# Mutating a minibinder against thiol peroxidase

The target was thiol peroxidase from *Corynebacterium glutamicum*.

Target sequence: MAKTHFQGNETATSGELPQVGDNLAEFNLVNTELGEVSSKDFQGRKLVLNIFPSVDTGVCATSVRKFNEAAASLENTTVLCISKDLPFALGRFCSAEGIENVTPVSAFRSTFGEDNGIVLEGSPLKGLLARSVIVVDENGKVAYTQLVDEISTEPDYDAALAALN

Starting minibinder: GKIYKYTYAQFFIFLVFLDYKYGKVDDNIYEDIFEAIKNKDDKYKGDVEGINFYLKDDYFYVEAKDEDFDEELENLVKELENILESI

Folding the sequences together gives this model.
């Protein structure tokens, strides 16, 4: 189990993020058109997994916007924005915000959170995904992870993007 | 009493918060909500612990079951708004 904080109060996650060098666990997530997005769809591509509790909130929305802007200049890279939000909520947000360069995907009916040890086990956010980032190289190996220490703060965008190289 | 209006994501957070607080949100409710939104079921409604909710025009509306729950709902809404501002 790892630790993060909500409003300065310590809370646990369900396990540990994968280690650098691990193969990323396979996943199946749901896109805004209710289609499946499989980890297998990205063989040969780099991935940035931008993970957060819920999209219609300030820090989550900011992280989606900042990764969307950065993604415009990335080569052979897919940015997935992942939460337990229903696909309909993700679709509404991205349409309203003009989000074009990242792929919002829902973990609402998957084990993605449990498989990566990032399900929140306490606080009013119990069951949602802790704010975190996972970067995966073109060979399916984890290149970088961050469990953000305080859920209300932004991830380290520069560190995540640097790990792509 | 008052009726509170939420987006799908905000309402989902509200259910997560209610489950944390009361431990009584049935897992089936999340699948029921998914189907209701997918089918645009404007007759869908439910309740948790004296808090009624219904789907209308792409939003969820939340209200107290009766006057006896008005103050409790107001307090829950204040807590929810604090949570939403923090994430």
């Amino acid at each position: 189990m790892a630790k993060t904080h909500f409003q300065g109060n310590e809370t646990a996650t369900s396990g540990e993020l994968p280690q650098v060098g691990d193969n990323l666990a396979e996943f199946n997530l749901v896109n805004t058109e209710l289609g499946e997005v499989s980890s297998k769809d990205f063989q040969g591509r780099k991935l940035v997994l931008n993970i957060f509790p819920s999209v219609d909130t300030g820090v989550c929305a900011t992280s989606v916007r900042k990764f969307n802007e950065a993604a415009a200049s990335l080569e052979n890279t897919t940015v997935l924005c992942i939460s337990k939000d229903l696909p309909f909520a993700l679709g509404r947000f991205c349409s309203a915000e003009g989000i074009e360069n990242v792929t919002p995907v829902s973990a609402f009916r998957s084990t993605f959170g449990e498989d990566n040890g990032i399900v929140l086990e306490g606080s009013p956010l119990k069951g949602l995904l802790a704010r975190s980032v996972i970067v995966v190289d073109e060979n399916g190996k984890v290149a970088y992870t961050q469990l953000v220490d305080e859920i209300s703060t932004e991830p380290d965008y520069d560190a995540a993007l640097a790990a792509l190289n | 009493g008052k009726i509170y209006k939420y987006t799908y994501a905000q309402f989902f957070i509200f259910l997560v918060f209610l489950d944390y607080k009361y431990g009584k949100v049935d897992d089936n409710i999340y699948e029921d909500i998914f189907e209701a939104i997918k089918n645009k079921d404007d007759k869908y409604k439910g309740d948790v612990e004296g808090i009624n909710f219904y789907l209308k025009d792409d939003y969820f509306y939340v209200e107290a079951k009766d006057e006896d729950f008005d103050e409790e709902l107001e307090n829950l809404v204040k807590e929810l708004e604090n949570i939403l501002e923090s994430i």

Every structure and every change in binding described here was predicted, not measured.

## Round 1: Tyr8Glu + Ala9Ser + Asn82Asp

Predicted affinity was lower with Tyr8Glu + Ala9Ser + Asn82Asp than for the starting design. In the binder's first helix, Glu8 kept tyrosine's contact with target Phe88 and added a salt bridge to target Arg92. Ser9 and Asp82 formed hydrogen bonds to target Asp85 and Gln7, respectively. However, binder Phe12, Val16 and Lys38 each lost some packing, which may have outweighed the polar gains. The starting design remained the running best.

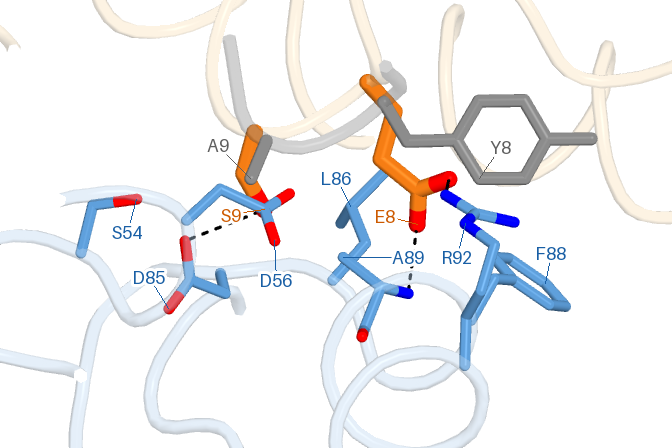
Tyr8Glu + Ala9Ser near target Asp56, Asp85, Phe88 and Arg92, with old side chains gray, new ones orange and target residues blue. In every panel, a dashed line is a polar contact in that particular model; the discussion ignores those that don't recur across predictions.

## Round 2: Phe53Tyr + Asn82Asp

Phe53Tyr + Asn82Asp left predicted affinity about the same and was not kept. Binder position 53, on a strand, had no lasting target contact with either ring. In the third helix, Asp82 turned a glancing contact with target Gln7 into a hydrogen bond, perhaps worth little because both groups could also bond to water.

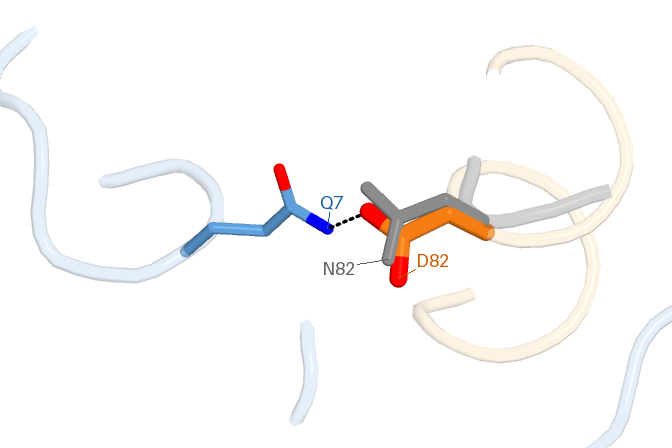
Asn82Asp beside target Gln7.

## Round 3: Tyr20Gln + Ile33Leu + Ile83Trp

The calculation strongly disfavored Tyr20Gln + Ile33Leu + Ile83Trp, which was dropped. Binder Tyr20 had rested on target Ser123 and Pro124, Ile83 had lain against target Phe6 and Pro124, and Ile33 had grazed target Leu86. The variant could not be placed reliably, so disruption around target Pro124 was only one possible cause.

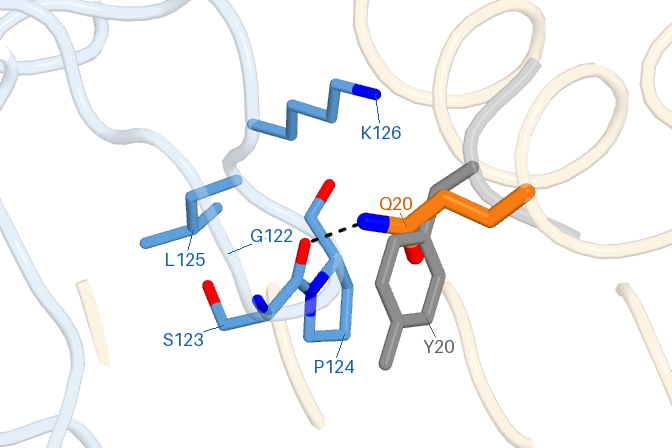
Tyr20Gln with target Ser123, Pro124 and Lys126.

## Round 4: Phe12Leu + Phe34Tyr + Ile37Val

Phe12Leu + Phe34Tyr + Ile37Val gave a slightly better predicted binder, which became the running best. In the second helix, Tyr34 kept the contacts with target Phe88, Phe108 and Arg109 while exchanging target Leu34 for Leu86 and Pro87. Val37 still touched target Phe88, Leu12 added target Asp85, and binder Ile33 settled against target Leu86. This largely nonpolar patch may have fitted more closely, although no single mutation could be credited.

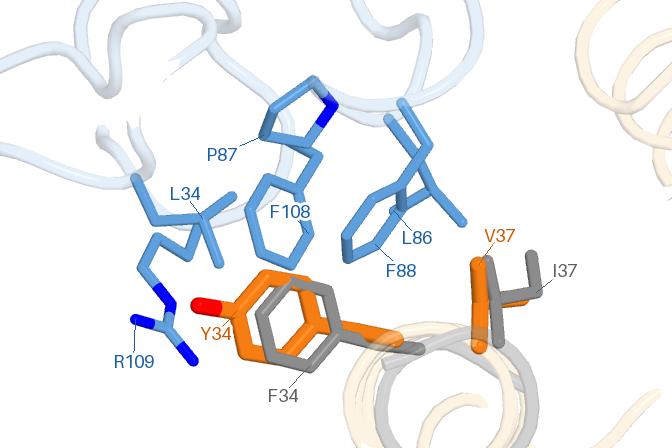
Phe34Tyr + Ile37Val among target Leu86, Pro87, Phe88, Phe108 and Arg109.

## Round 5: Tyr8Asp + Ile33Leu + Lys38Leu

Tyr8Asp + Ile33Leu + Lys38Leu was expected to reduce affinity greatly and was discarded. Asp8 formed a salt bridge with target Arg92 but also approached the like charge of target Asp56. Leu33 stayed on target Leu86, while Leu38 left target Phe88 for Pro87 and Phe108. Binder Tyr34 lost its hold on target Pro87 and Phe88. Charge repulsion, disturbed aromatic packing or both could have been responsible.

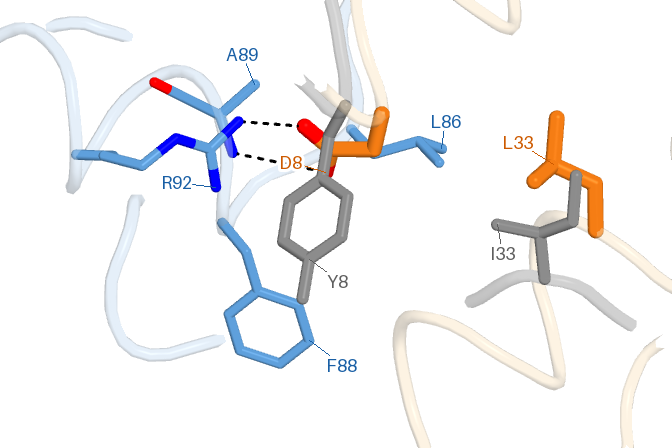
Tyr8Asp + Ile33Leu near target Leu86, Phe88, Ala89 and Arg92.

## Round 6: Tyr8Asp + Asp19Asn

With Tyr8Asp + Asp19Asn, predicted affinity was higher, and both mutations were carried forward. Asp8 traded tyrosine's packing on target Phe88 and Ala89 for the salt bridge to Arg92, this time without crowding target Asp56. Binder Tyr34 held its contacts, and Tyr30 gained packing on target Lys84 and Phe108. The charge pair seemed useful in these surroundings, but Asn19, though it had no stable target contact, removed a negative charge and may have contributed.

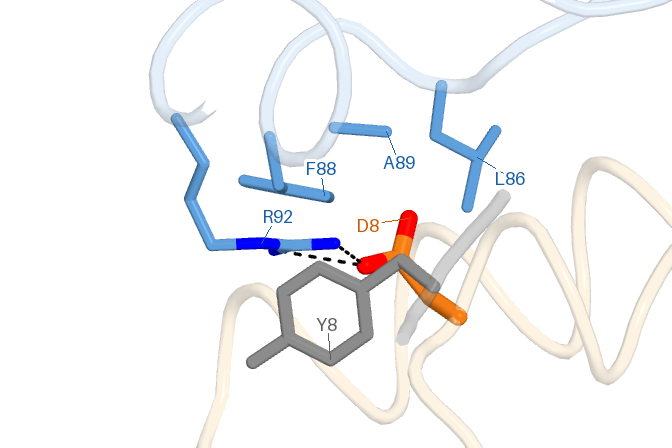
Tyr8Asp with target Phe88, Ala89 and Arg92.

## Round 7: Asp8Phe + Tyr59Val + Ser86Asn

A far poorer predicted binder came from Asp8Phe + Tyr59Val + Ser86Asn, so the running best stood. No dependable model of the complex emerged to explain it. Phenylalanine could not sustain the salt bridge to target Arg92, and Asn86 replaced a serine that had hydrogen-bonded to target Gln7. Shrinking Tyr59, a strand residue outside the interface, might also have unsettled the binder's fold.

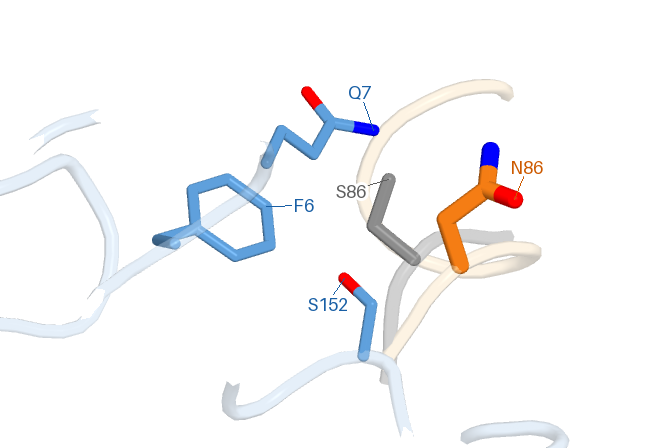
Ser86Asn with target Phe6, Gln7 and Ser152.

## Round 8: Lys5Arg + Ile13Val + Ala64Gly

Lys5Arg + Ile13Val + Ala64Gly was favored by the calculation and became the running best. Binder strand positions 5 and 64 stayed out of steady contact, and the shorter Val13 in the first helix only brushed target Ser54, where isoleucine had packed. Elsewhere, binder Leu84 gained contact with target Thr57, and the backbone of Ser86 hydrogen-bonded to target Ser152. The mutations may have indirectly seated the third helix better.

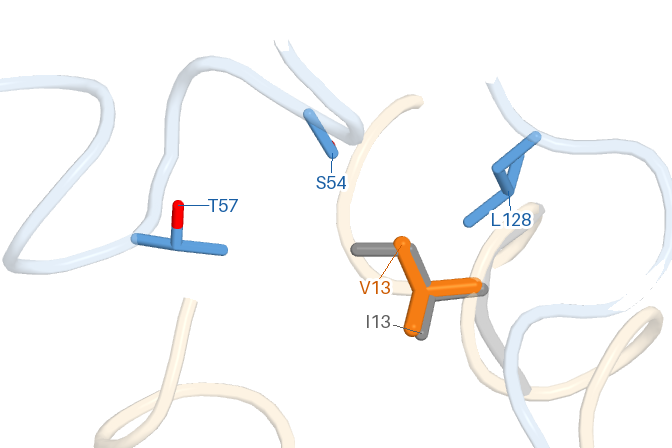
Ile13Val near target Ser54, Thr57 and Leu128.

## Round 9: Tyr34Val + Ile87Asp

Predicted affinity was much lower after Tyr34Val + Ile87Asp, and the pair was rejected. The new binding geometry was uncertain, but both old residues had been extensively engaged. Tyr34 had spanned the patch around target Phe88 and Phe108. The terminal Ile87 had nestled among target Phe6, Pro53, Thr57, Leu125 and Ile151. Valine was plausibly too short for the first site, and charged aspartate ill suited to the mostly nonpolar second.

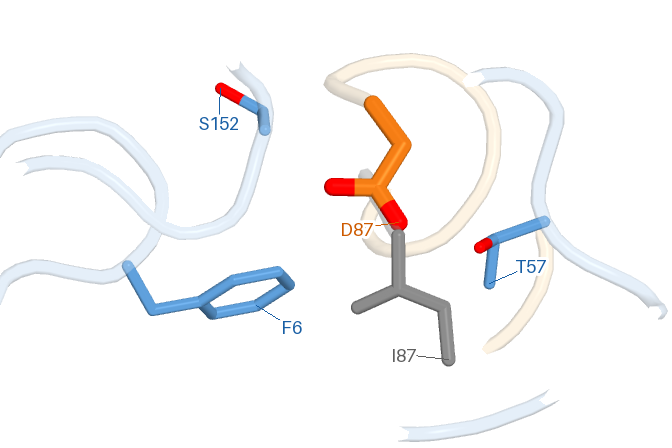
Ile87Asp near target Phe6, Thr57 and Ser152, with the old binder laid onto the new pose.

## Round 10: Val37Phe + Leu84Tyr

The calculation was essentially indifferent to Val37Phe + Leu84Tyr, which was not adopted. Phe37 touched target Phe88, as valine had. Tyr84 reached target Asp56 as well as Thr57 but lost a backbone hydrogen bond to target Gly58, and binder Thr7 and Ala9 let go of Asp56. New hydrogen bonds from binder Asp8 and Tyr30 to the target backbone may have offset these losses.

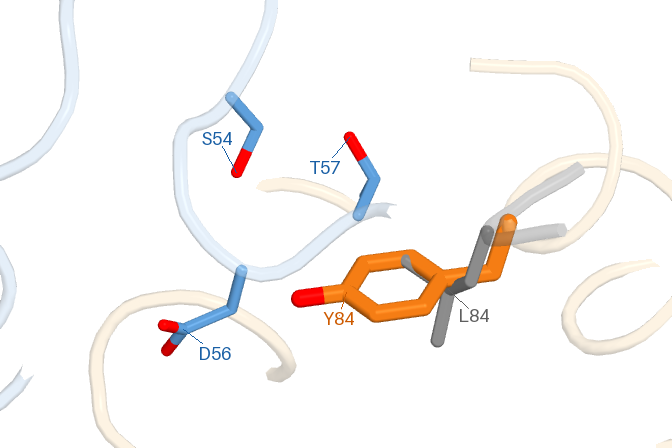
Leu84Tyr beside target Ser54, Asp56 and Thr57.

## Round 11: Lys2Arg + Lys38Leu + Leu55Tyr

Lys2Arg + Lys38Leu + Leu55Tyr was expected to leave affinity roughly unchanged and was set aside. Binder positions 2 and 55 made no persistent target contact. Leu38 packed against target Phe88, which lysine had only skimmed, while Thr7 and Ala9 again lost target Asp56. Leucine thus appeared tolerable here, hinting that it had not alone caused the decline in round 5.

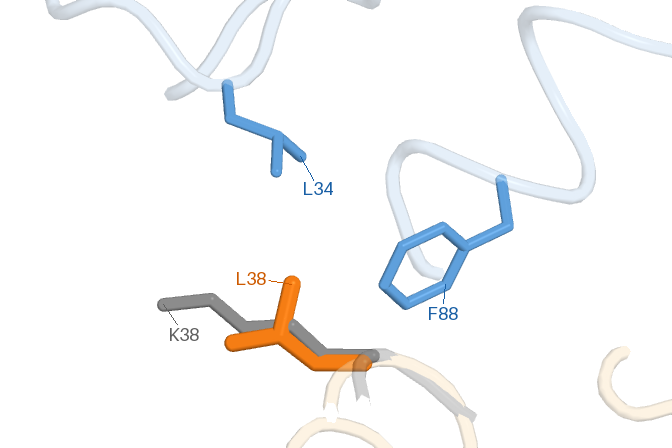
Lys38Leu near target Leu34 and Phe88.

## Round 12: Tyr20Gln + Ile83Leu + Ile87Met

Tyr20Gln + Ile83Leu + Ile87Met made a poorer predicted binder and was not retained. Gln20 hydrogen-bonded to the target loop from Ser123 to Lys126, and Leu83 kept isoleucine's partners. Met87 preserved the terminal backbone hydrogen bonds but lost target Ile151, while binder Val16 came away from target Leu125 and Leu128. As in round 1, new polar bonds apparently failed to repay lost packing.

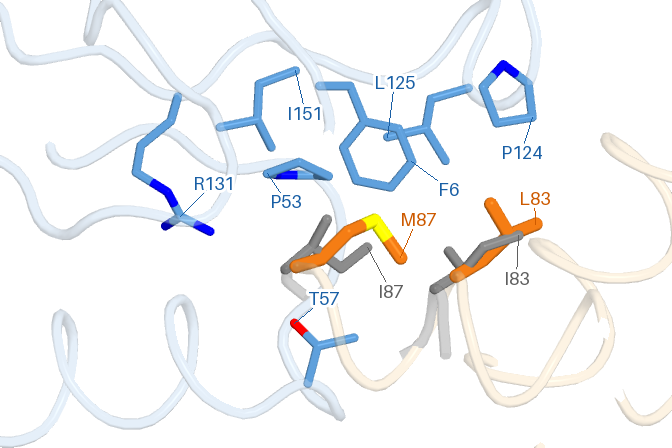
Ile87Met + Ile83Leu among target Phe6, Pro53, Pro124, Leu125 and Ile151.

## Round 13: Thr7Asn + Glu31Met + Ile83Tyr

Predicted affinity hardly moved with Thr7Asn + Glu31Met + Ile83Tyr, leaving the running best in place. Asn7, in a loop, maintained the hydrogen bond to target Asp56, and Tyr83 still lay on target Phe6 and Pro124. In the second helix, Met31 gave up a salt bridge with target Arg109 for packing on Phe108, suggesting that this charge pair was replaceable.

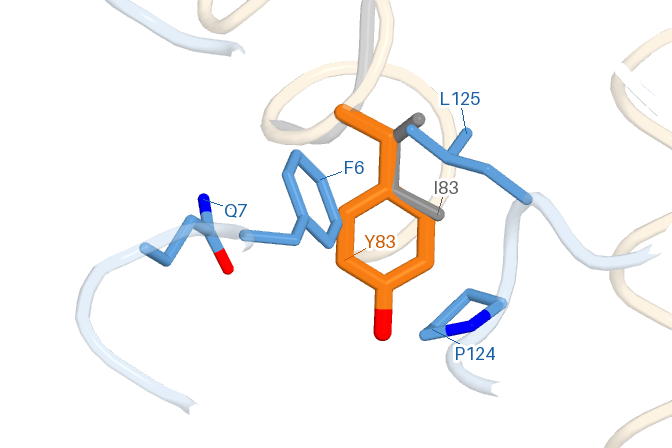
Ile83Tyr beside target Phe6 and Pro124.

## Round 14: Ala9Tyr + Tyr34Trp + Leu84Phe

Ala9Tyr + Tyr34Trp + Leu84Phe was heavily disfavored by the calculation and went no further. All three mutations enlarged side chains already touching the target: Ala9 at target Asp56, Tyr34 at the aromatic patch and Leu84 at target Thr57. Crowding was plausible, though no trustworthy structure showed it. Since binder position 84 had accepted tyrosine, the other two were likelier causes.

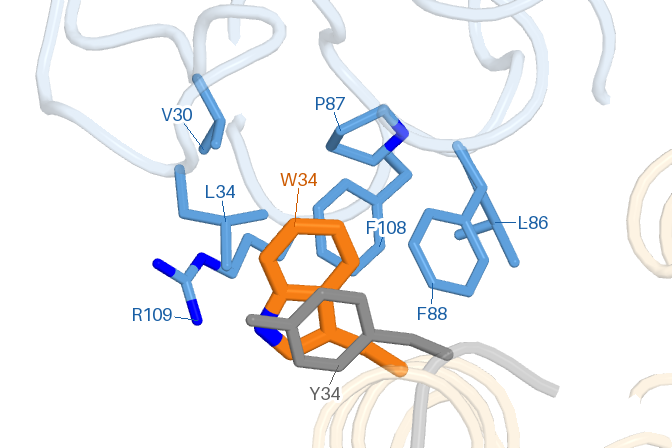
Tyr34Trp with target Leu86, Phe88, Phe108 and Arg109.

## Round 15: Phe17Leu + Val37Ile + Ser86Gln

Phe17Leu + Val37Ile + Ser86Gln yielded a comparable predicted binder and was not kept. Leu17, like phenylalanine, only grazed target Pro124, and Ile37 remained on target Phe88. Gln86 lost the hydrogen bond to target Gln7 but kept its backbone bond to target Ser152. Small packing gains and losses elsewhere may have balanced out.

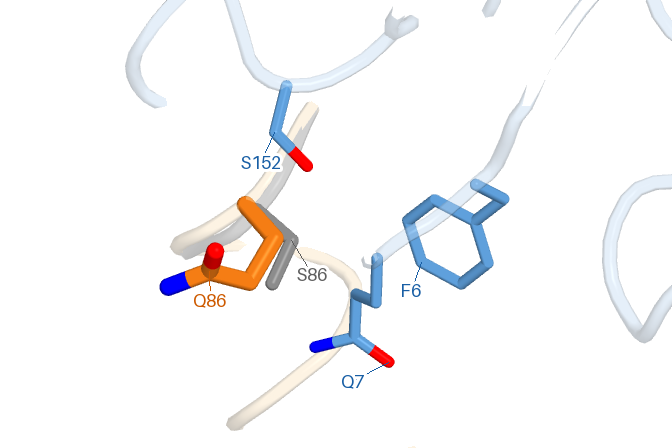
Ser86Gln near target Phe6, Gln7 and Ser152.

## The final design

The best design overall came from round 8 and was a far better predicted binder than the start, with a confidently modelled interface. It carried Lys5Arg + Tyr8Asp + Phe12Leu + Ile13Val + Asp19Asn + Phe34Tyr + Ile37Val + Ala64Gly.

Final sequence: GKIYRYTDAQFLVFLVFLNYKYGKVDDNIYEDIYEAVKNKDDKYKGDVEGINFYLKDDYFYVEGKDEDFDEELENLVKELENILESI

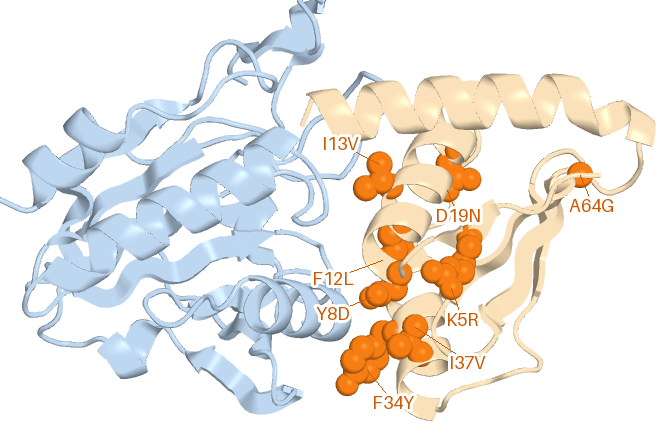
The final complex, with the target pale blue, the binder pale orange and side chains that differ from the start as orange spheres.

## What this target wants from a binder

The predictions favored two largely nonpolar anchors. One was binder Tyr34, supported by Ile33 and Val37, on the patch formed by target Leu86, Phe88 and Phe108. The other was the terminal Ile87, its branched side chain among target Phe6, Leu125 and Ile151 and its backbone hydrogen-bonded to target Thr57, Val59, Cys60 and Arg131. Nearby, binder Val16, Tyr20 and Ile83 supplied nonpolar and aromatic packing along the target loop from Ser123 to Leu128.

The favored designs also had small side chains at binder positions 9 and 13, and aspartate at position 8 paired with target Arg92 but clear of target Asp56. Binder position 37 accepted valine, isoleucine or phenylalanine.

The predictions argued against combinations that shrank or enlarged Tyr34, put a charged side chain at position 87, added bulk at position 9, included Ile33Leu or Tyr20Gln, or gained hydrogen bonds at the expense of nonpolar packing. Because mutations always came in groups, each of these single-position preferences remained an inference.